Researcher: The target is a DUF4440 domain-containing protein from Actinomadura, with this sequence: MDFAETLISLEYELWTAMTAPTRREAFFEERLIDEGGLTVMAPLCMIDRETVLKEAAAAPPVLEFELDDPRVIRQTDDSALVVYMMTHRREGHPKLVGGVTSAYLRRDGKWWLAYHQVTPYGEA

The starting design is a 68-residue minibinder: SAEELVEKMEDKLRAILRLYTDSEDASEALEELISEAREKAKAKGSVPTPYTYEVIYVKLLKIIKEAN

Predicted structure:
């Protein structure tokens, strides 16, 4: 099974989409699961799909990012987590270091982002 | 609503600070960060985004470290 490369590629696609407002909105619209999809900015808030799409349009773009050795933890044939530490810098903001956990579900041959958590802990 | 989300994030930041310190200087430092974010967003007719509060949270961790 080659889904680990697919899911890691989706995480890079997610962060690449964060570099531009319209790409960011398009990514979440295409990939965030329709029902119950949740993004979490720990420890501050949990944001549902509707709010993510509104915030994606307004969020300052990511200008640089680096994922550190993303790993896939398979739960079933149709579900997995992607876990990594990373750094990123948004326009007008300092470079942050944090952890990321993304949960993916496969439905009808398509991988959906069901959960995306960022946990910042410092400036880089 | 966006305002409700912002208020919840601000309350969370205050609660986190109080877990670690009663310092008035630390409280003032946090409130200055929040006020600055609110003023910047107000100039654009809006409230700050969650990403602004992500930065404030990281700075809060430094405030807590310096208070202890």
């Amino acid at each position: 099974m080659d889904f680990a490369e697919t899911l890691i590629s989706l995480e890079y696609e997610l962060w690449t989409a964060m570099t531009a407002p319209t790409r960011r909105e398009a990514f979440f619209e295409e990939r965030l699961i329709d029902e119950g999809g949740l993004t979490v900015m720990a420890p501050l808030c949990m944001i549902d799909r509707e709010t993510v799409l509104k915030e994606a349009a307004a969020a300052p773009p990511v200008l640089e990012f680096e994922l550190d050795d993303p790993r896939v933890i398979r739960q079933t044939d149709d579900s997995a987590l992607v876990v990594y530490m990373m750094t990123h810098r948004r326009e007008g903001h300092p470079k942050l270091v944090g952890g990321v956990t993304s949960a993916y579900l496969r439905r009808d041959g398509k991988w959906w982002l069901a959960y995306h958590q960022v946990t910042p802990y410092g400036e880089a | 609503s966006a305002e409700e989300l912002v208020e919840k994030m601000e309350d969370k930041l205050r609660a986190i600070l109080r877990l670690y310190t009663d310092s008035e200087d630390a409280s003032e430092a946090l409130e200055e960060l929040i006020s600055e974010a609110r003023e910047k967003a107000k100039a654009k007719g809006s409230v700050p985004t969650p990403y602004t509060y992500e930065v404030i949270y990281v700075k809060l961790l430094k405030i807590i470290k310096e208070a202890n």

Modeller: The structures and every verdict on binding are computed, not measured.

Researcher: The binder's Lys62, in helix 3, has no steady contact with the target. Is glutamine in its place harmful or helpful?

Modeller: Neither, according to the predictions. Glutamine makes no lasting contact either, which probably explains the tolerance. The starting design remains our reference, the design each change is made in and compared with.

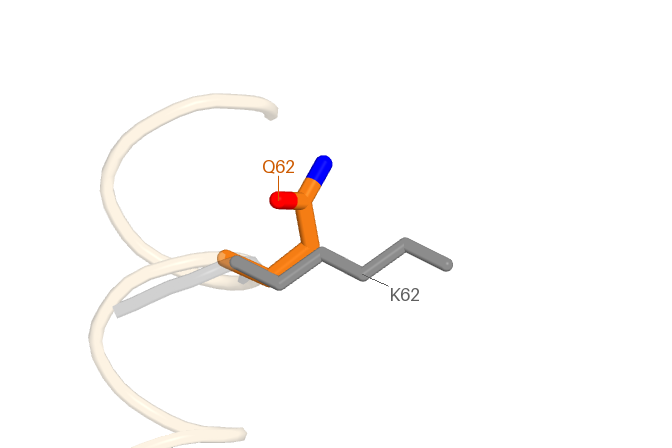
Glutamine in place of binder Lys62, with the old side chain gray and the new one orange; target residues, blue in close-ups, are too distant to appear here. Here and below, any dashes link polar atoms that lie close in one sampled model; the text counts only contacts that most of the models share.

Researcher: Binder Tyr20, in helix 1, also lacks a steady target contact. Would glutamate there be expected to raise or lower binding?

Modeller: Raise it, most likely. Glutamate does not engage the target either, so the contacts do not explain the gain. This variant becomes the reference, and Glu20 is carried forward.

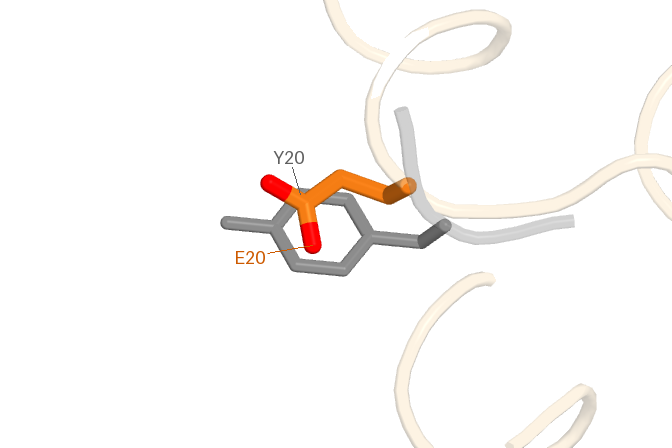
Glutamate in place of binder Tyr20, with no target residue near enough to draw.

Researcher: Tyr51, in binder helix 3, rests against the target's Met41, Ala59, Pro60 and Arg90. Does glycine in its place make the binder stick better?

Modeller: No, it makes predicted binding worse. Glycine only grazes Met41 and Arg90. Binder Thr49 now meets target Ala59, and binder Glu54 gains a hydrogen bond to target His88 and a salt bridge with Arg90, while binder Pro50 loses Met41. The new interactions apparently cannot replace the broad surface of the ring.

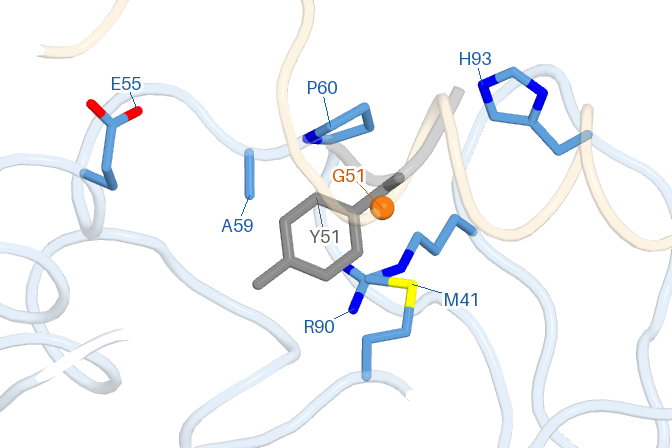
Glycine in place of binder Tyr51, with target Met41, Ala59, Pro60 and Arg90.

Researcher: Glu54, in binder helix 3, touches target Met41, Leu96 and Pro120. Does the variant with glutamine there bind more tightly than the reference?

Modeller: No, computed binding is essentially unchanged, so Glu54 stays. Glutamine keeps Met41 and Pro120, loses Leu96, and hydrogen-bonds to the backbone of target Ala42 and Val118. Binder Tyr51 shifts from target Met41, Ala59 and Pro60 to His88, His93 and Leu96. A neutral side chain of the same length serves about as well, suggesting that the charge is dispensable.

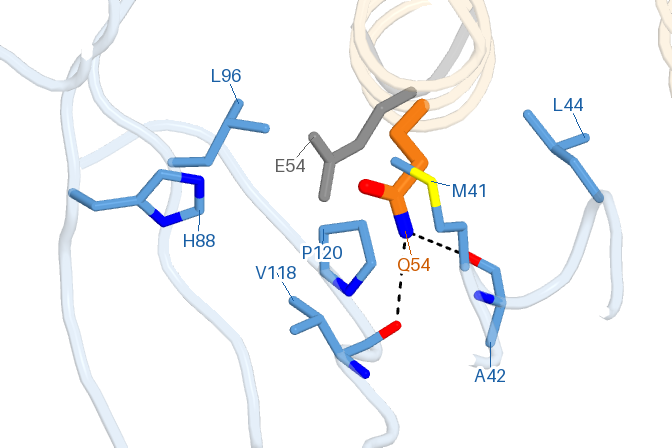
Glutamine in place of binder Glu54, with target Met41, Ala42, Leu96, Val118 and Pro120.

Researcher: Leu13, in binder helix 1, sits against target Leu44. Could phenylalanine in its place give a tighter hold?

Modeller: No, a looser hold is predicted. The ring still meets Leu44, but binder Lys12 and Tyr57 lose that residue, and binder Met9 loses target Cys45. The larger, stiffer side chain may push its neighbours out of position.

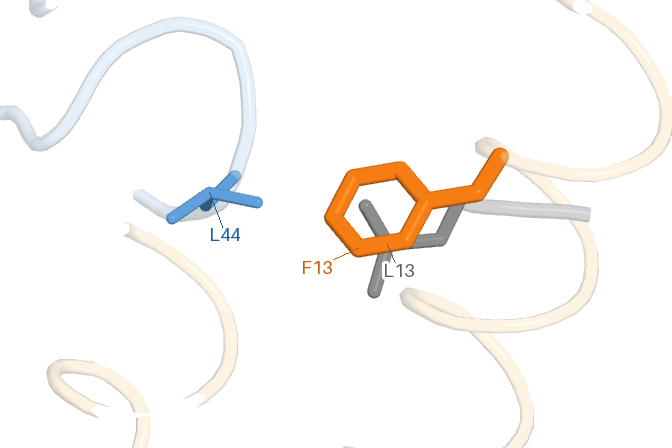
Phenylalanine in place of binder Leu13, beside target Leu44.

Researcher: Is aspartate in place of binder Glu54, which lies against target Met41, Leu96 and Pro120, harmful or helpful?

Modeller: Very harmful, by the predictions. Aspartate retains only Pro120, while binder Tyr51 loses target Pro60 and binder Tyr57 loses target Leu44. It has glutamate's charge but is a carbon shorter. Since glutamine is tolerated, the likely problem is reach.

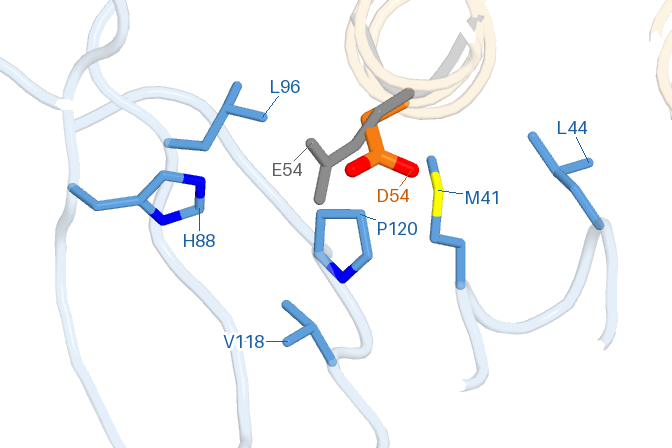
Aspartate in place of binder Glu54, with target Met41, Leu96 and Pro120.

Researcher: Thr49, in a binder loop, only brushes target Ala58 and Pro60. Relative to the reference, would tryptophan there raise or lower binding?

Modeller: It is expected to lower it sharply. Tryptophan settles against Ala58, but binder Tyr51 trades target Met41 for His93, and binder Tyr57 loses target Leu44. Fitting such a bulky ring just before helix 3 may disturb how that helix sits.

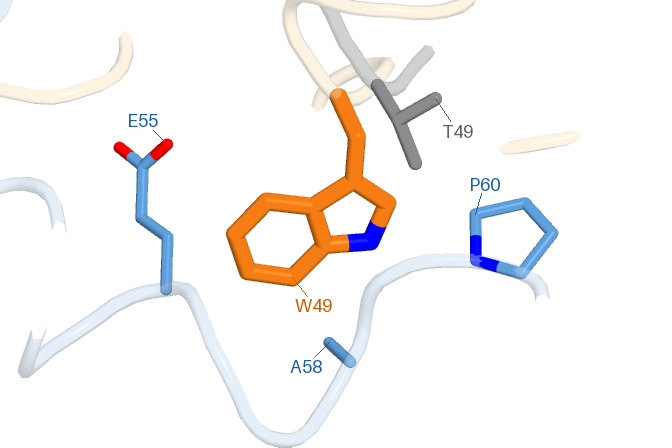
Tryptophan in place of binder Thr49, with target Glu55, Ala58 and Pro60.

Researcher: Met9, in binder helix 1, contacts target Leu44 and Cys45. Does leucine in its place make the binder stick better?

Modeller: No, modelled binding stays roughly where it is. Leucine reaches the same residues, so either hydrophobic side chain seems able to cover this patch. The reference keeps Met9.

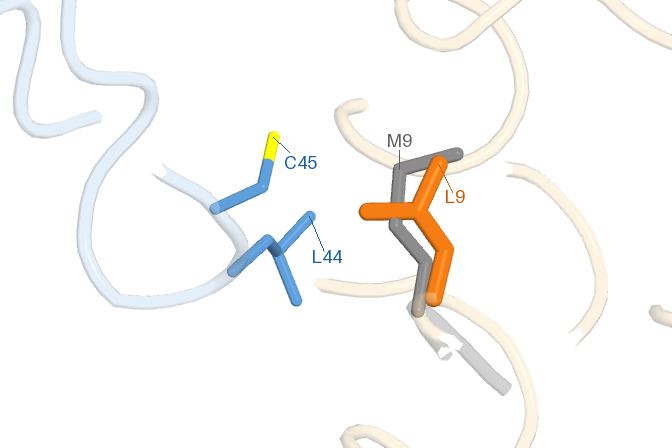
Leucine in place of binder Met9, with target Leu44 and Cys45.

Researcher: With proline in place of binder Leu13, the helix 1 residue against target Leu44, does the variant bind more tightly?

Modeller: No, predicted binding is far weaker. Proline still touches Leu44, but binder Met9 and Tyr57 no longer do. Proline lacks the backbone hydrogen that helical hydrogen bonding needs, so it probably distorts helix 1 as well as offering less surface.

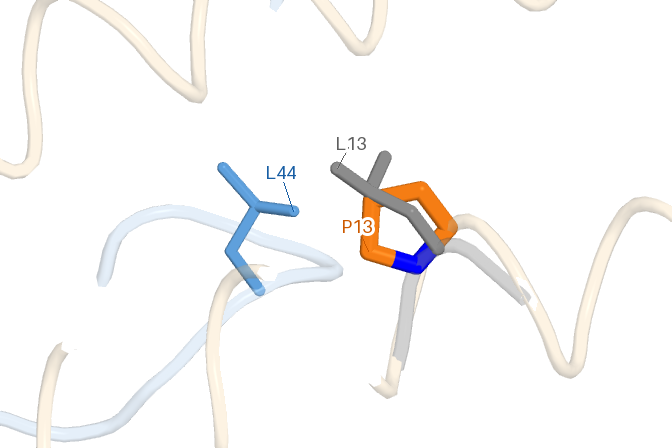
Proline in place of binder Leu13, beside target Leu44.

Researcher: Val58, in binder helix 3, nestles against target Leu96, Pro120 and Gly122. Could serine there tighten the hold?

Modeller: No, the computed hold is looser. Serine keeps only Gly122. Its small polar side chain is presumably a poor substitute for valine's methyl groups against the nonpolar Leu96 and Pro120.

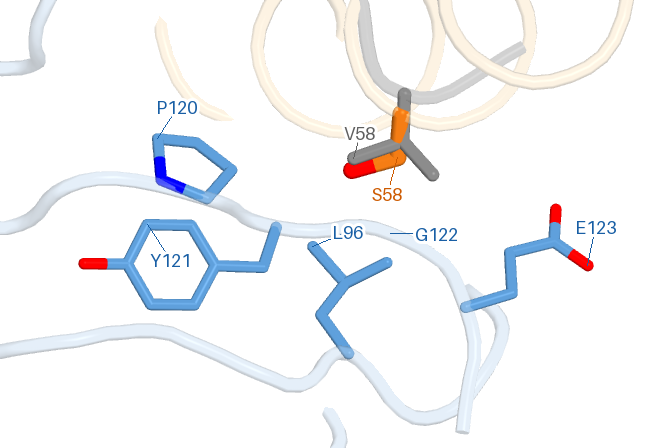
Serine in place of binder Val58, with target Leu96, Pro120 and Gly122.

Researcher: Binder Tyr51 spans target Met41, Ala59, Pro60 and Arg90. Is leucine in its place harmful or helpful?

Modeller: Harmful, the predictions suggest. Leucine holds Ala59 and Arg90 but gives up Met41 and Pro60, and binder Tyr57 loses target Leu44. Together with the glycine result, this implies that the site favors the breadth of the ring, and that hydrophobicity alone is not enough.

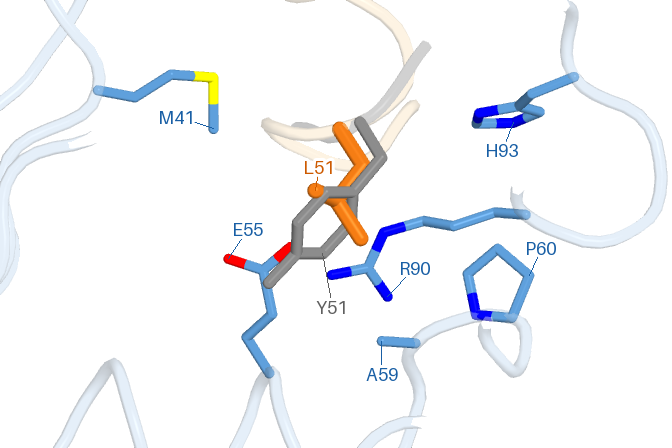
Leucine in place of binder Tyr51, with target Met41, Ala59, Pro60 and Arg90.

Researcher: Lys12, in binder helix 1, leans on target Leu44. Would tyrosine there be expected to raise or lower binding?

Modeller: Lower it, most likely. Tyrosine also lies against Leu44 and nothing else shifts, so the contacts leave this loss unexplained.

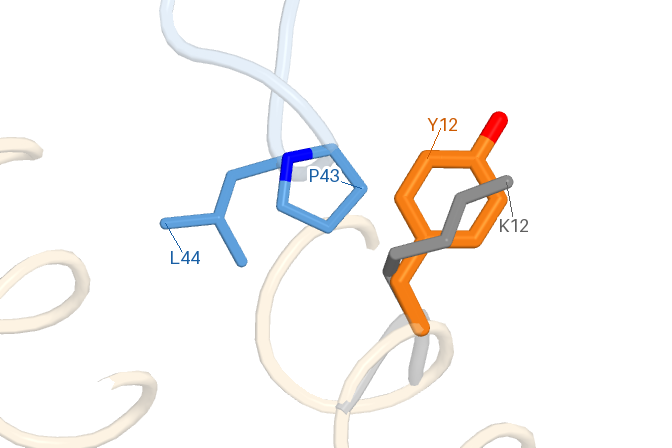
Tyrosine in place of binder Lys12, with target Pro43 and Leu44.

Researcher: In the reference, Leu5 of binder helix 1 just skims target Cys45 and Glu55. Does histidine in its place make the binder stick better?

Modeller: No, predicted binding stays about level, and Leu5 is retained. Histidine meets Cys45 more fully and binder Lys12 hydrogen-bonds to the backbone of target Leu44, while binder Tyr57 loses Leu44. These effects may cancel, or the position may matter little.

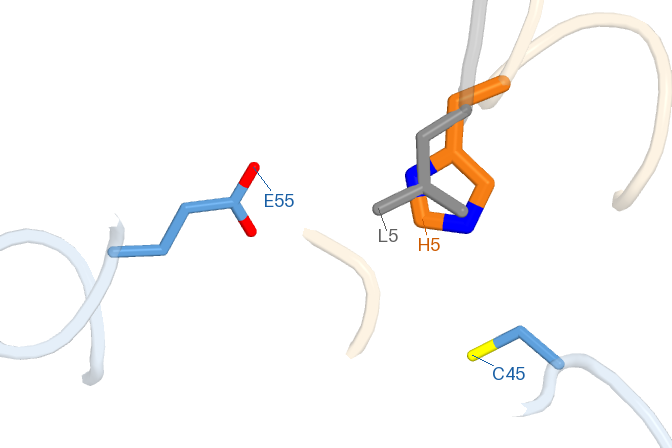
Histidine in place of binder Leu5, with target Cys45 and Glu55.

Researcher: Does the variant with arginine in place of binder Glu54, next to target Met41, Leu96 and Pro120, bind more tightly than the reference?

Modeller: No, modelled binding is much weaker. Arginine keeps those contacts and adds target Val118. Binder Tyr51 moves from target Met41, Ala59 and Pro60 to His88 and His93, hydrogen-bonding to His88. A similar shift is harmless with glutamine, so the likelier cause is arginine's extra length, or its positive charge near target Arg90.

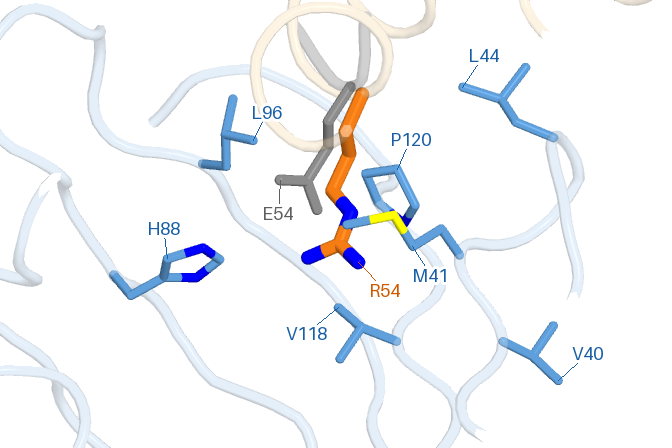
Arginine in place of binder Glu54, with target Met41, His88, Leu96, Val118 and Pro120.

Researcher: Could asparagine in place of binder Lys12, which lies along target Leu44, give a tighter hold?

Modeller: No, a looser one is expected. Asparagine exchanges that packing for a hydrogen bond to the Leu44 backbone, and binder Leu61 loses target Tyr121. With tyrosine also falling short, lysine's flexible chain or its charge may matter, though the contacts cannot settle that.

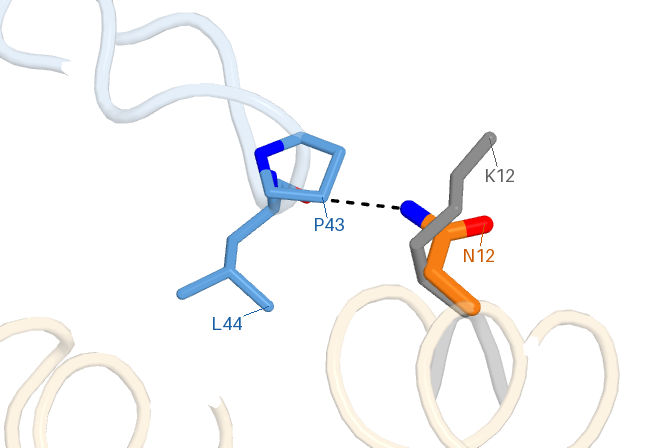
Asparagine in place of binder Lys12, with target Pro43 and Leu44.

Researcher: Is glycine in place of binder Leu13, the neighbour of target Leu44, harmful or helpful?

Modeller: Predicted to be very harmful. Glycine scarcely reaches Leu44, and a new salt bridge between binder Glu54 and target Arg90 does not compensate. Glycine removes hydrophobic surface and tends to destabilize helices. Given the phenylalanine and proline results, this position seems to need a medium-sized nonpolar residue that suits a helix.

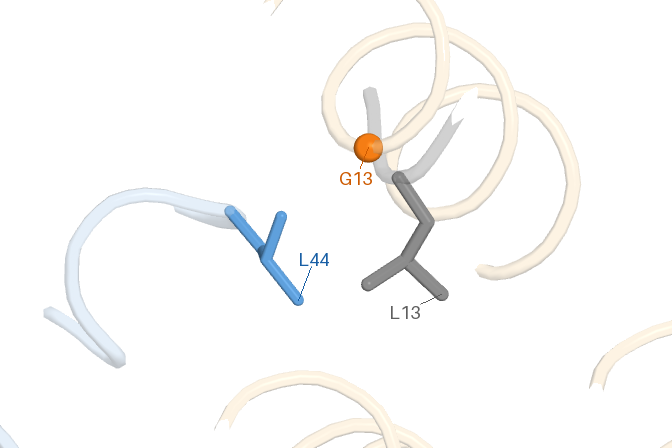
Glycine in place of binder Leu13, beside target Leu44.

Researcher: Pro50, at the start of binder helix 3, touches target Met41. Would isoleucine there raise or lower binding?

Modeller: It is expected to raise it greatly. Isoleucine keeps Met41 and also lies against target Glu55, with which its backbone forms a hydrogen bond. Binder Tyr51 gains Glu55 too, though it loses target Pro60, and binder Lys12 loses target Leu44. Unlike proline, isoleucine has a backbone NH, which at the start of a helix is free to meet a carboxylate. That bond and the added packing plausibly explain the gain. This variant, with Glu20 and Ile50, becomes the reference.

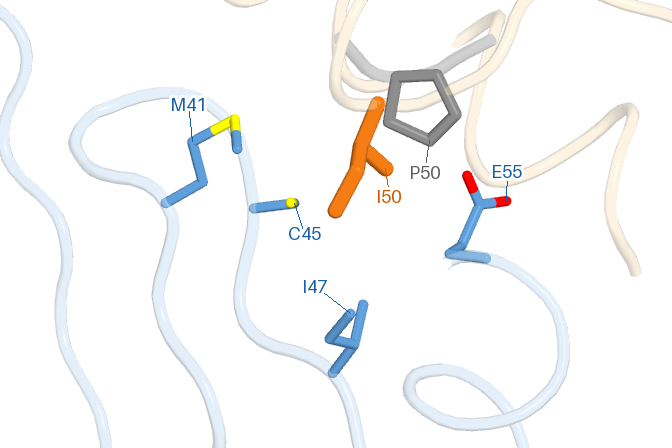
Isoleucine in place of binder Pro50, with target Met41, Cys45, Ile47 and Glu55.

Researcher: In this reference, binder Glu54 still contacts target Met41, Leu96 and Pro120. Does asparagine in its place make the binder stick better?

Modeller: No, it makes computed binding far worse. Asparagine retains only Pro120. Binder Lys12 regains target Leu44 and binder Ile50 meets target Ile47, but binder Tyr51 and Tyr57 lose target Glu55 and Leu44, respectively. Like aspartate, asparagine appears too short for the site.

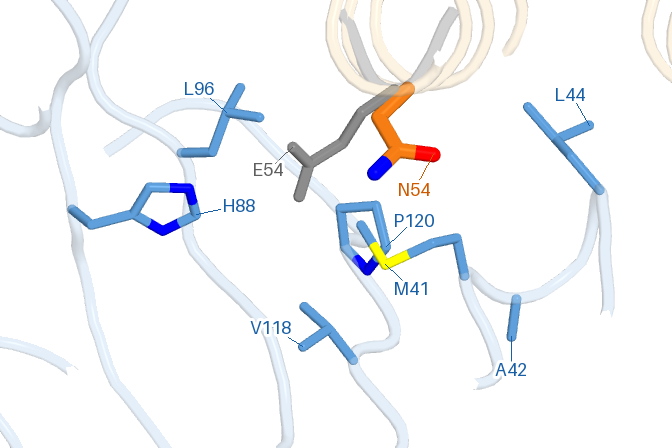
Asparagine in place of binder Glu54, with target Met41, Leu96 and Pro120.

Researcher: Which design comes out best overall?

Modeller: The one with glutamate in place of Tyr20 and isoleucine in place of Pro50. It is predicted to bind far better than the starting design, and its interface is modelled with confidence. Its sequence is: SAEELVEKMEDKLRAILRLETDSEDASEALEELISEAREKAKAKGSVPTIYTYEVIYVKLLKIIKEAN

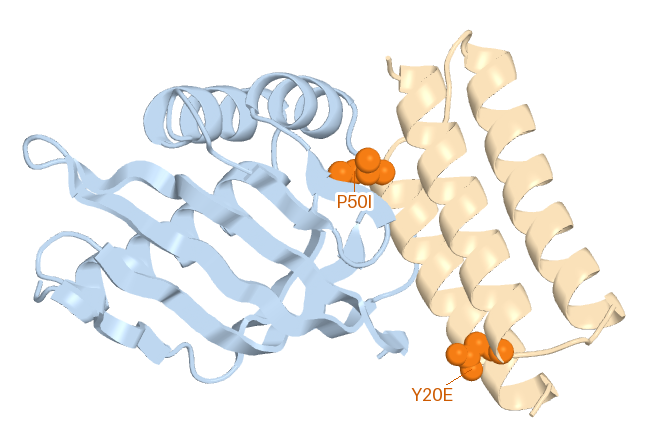
The whole final complex, with the target pale blue, the binder pale orange, and the binder's changed side chains, Glu20 and Ile50, as orange spheres.

Researcher: What does this target want from a binder?

Modeller: The predictions favor closely fitted, largely nonpolar contacts from helices 1 and 3. In binder helix 3, they favor isoleucine at 50, touching target Met41 with its backbone free to bond to target Glu55, and tyrosine's broad ring at 51. Position 54 does best with the length of glutamate or glutamine, and 58 with a nonpolar side chain such as valine against target Leu96 and Pro120. Binder Val55, Tyr57 and Leu61 complete that face, though no variant tests them.

In binder helix 1, leucine at 13 and methionine or leucine at 9 cover target Leu44, and lysine is preferred at 12. Glutamate at 20 helps for reasons the contacts do not reveal, while positions 5 and 62 tolerate histidine and glutamine, respectively.

The predictions argue against shrinking binder residue 51, a shorter side chain or arginine at 54, serine at 58, bulky rings at 12, 13 or 49, and helix breakers at 13. An extra hydrogen bond or salt bridge does not reliably improve predicted binding when it comes at the cost of existing packing.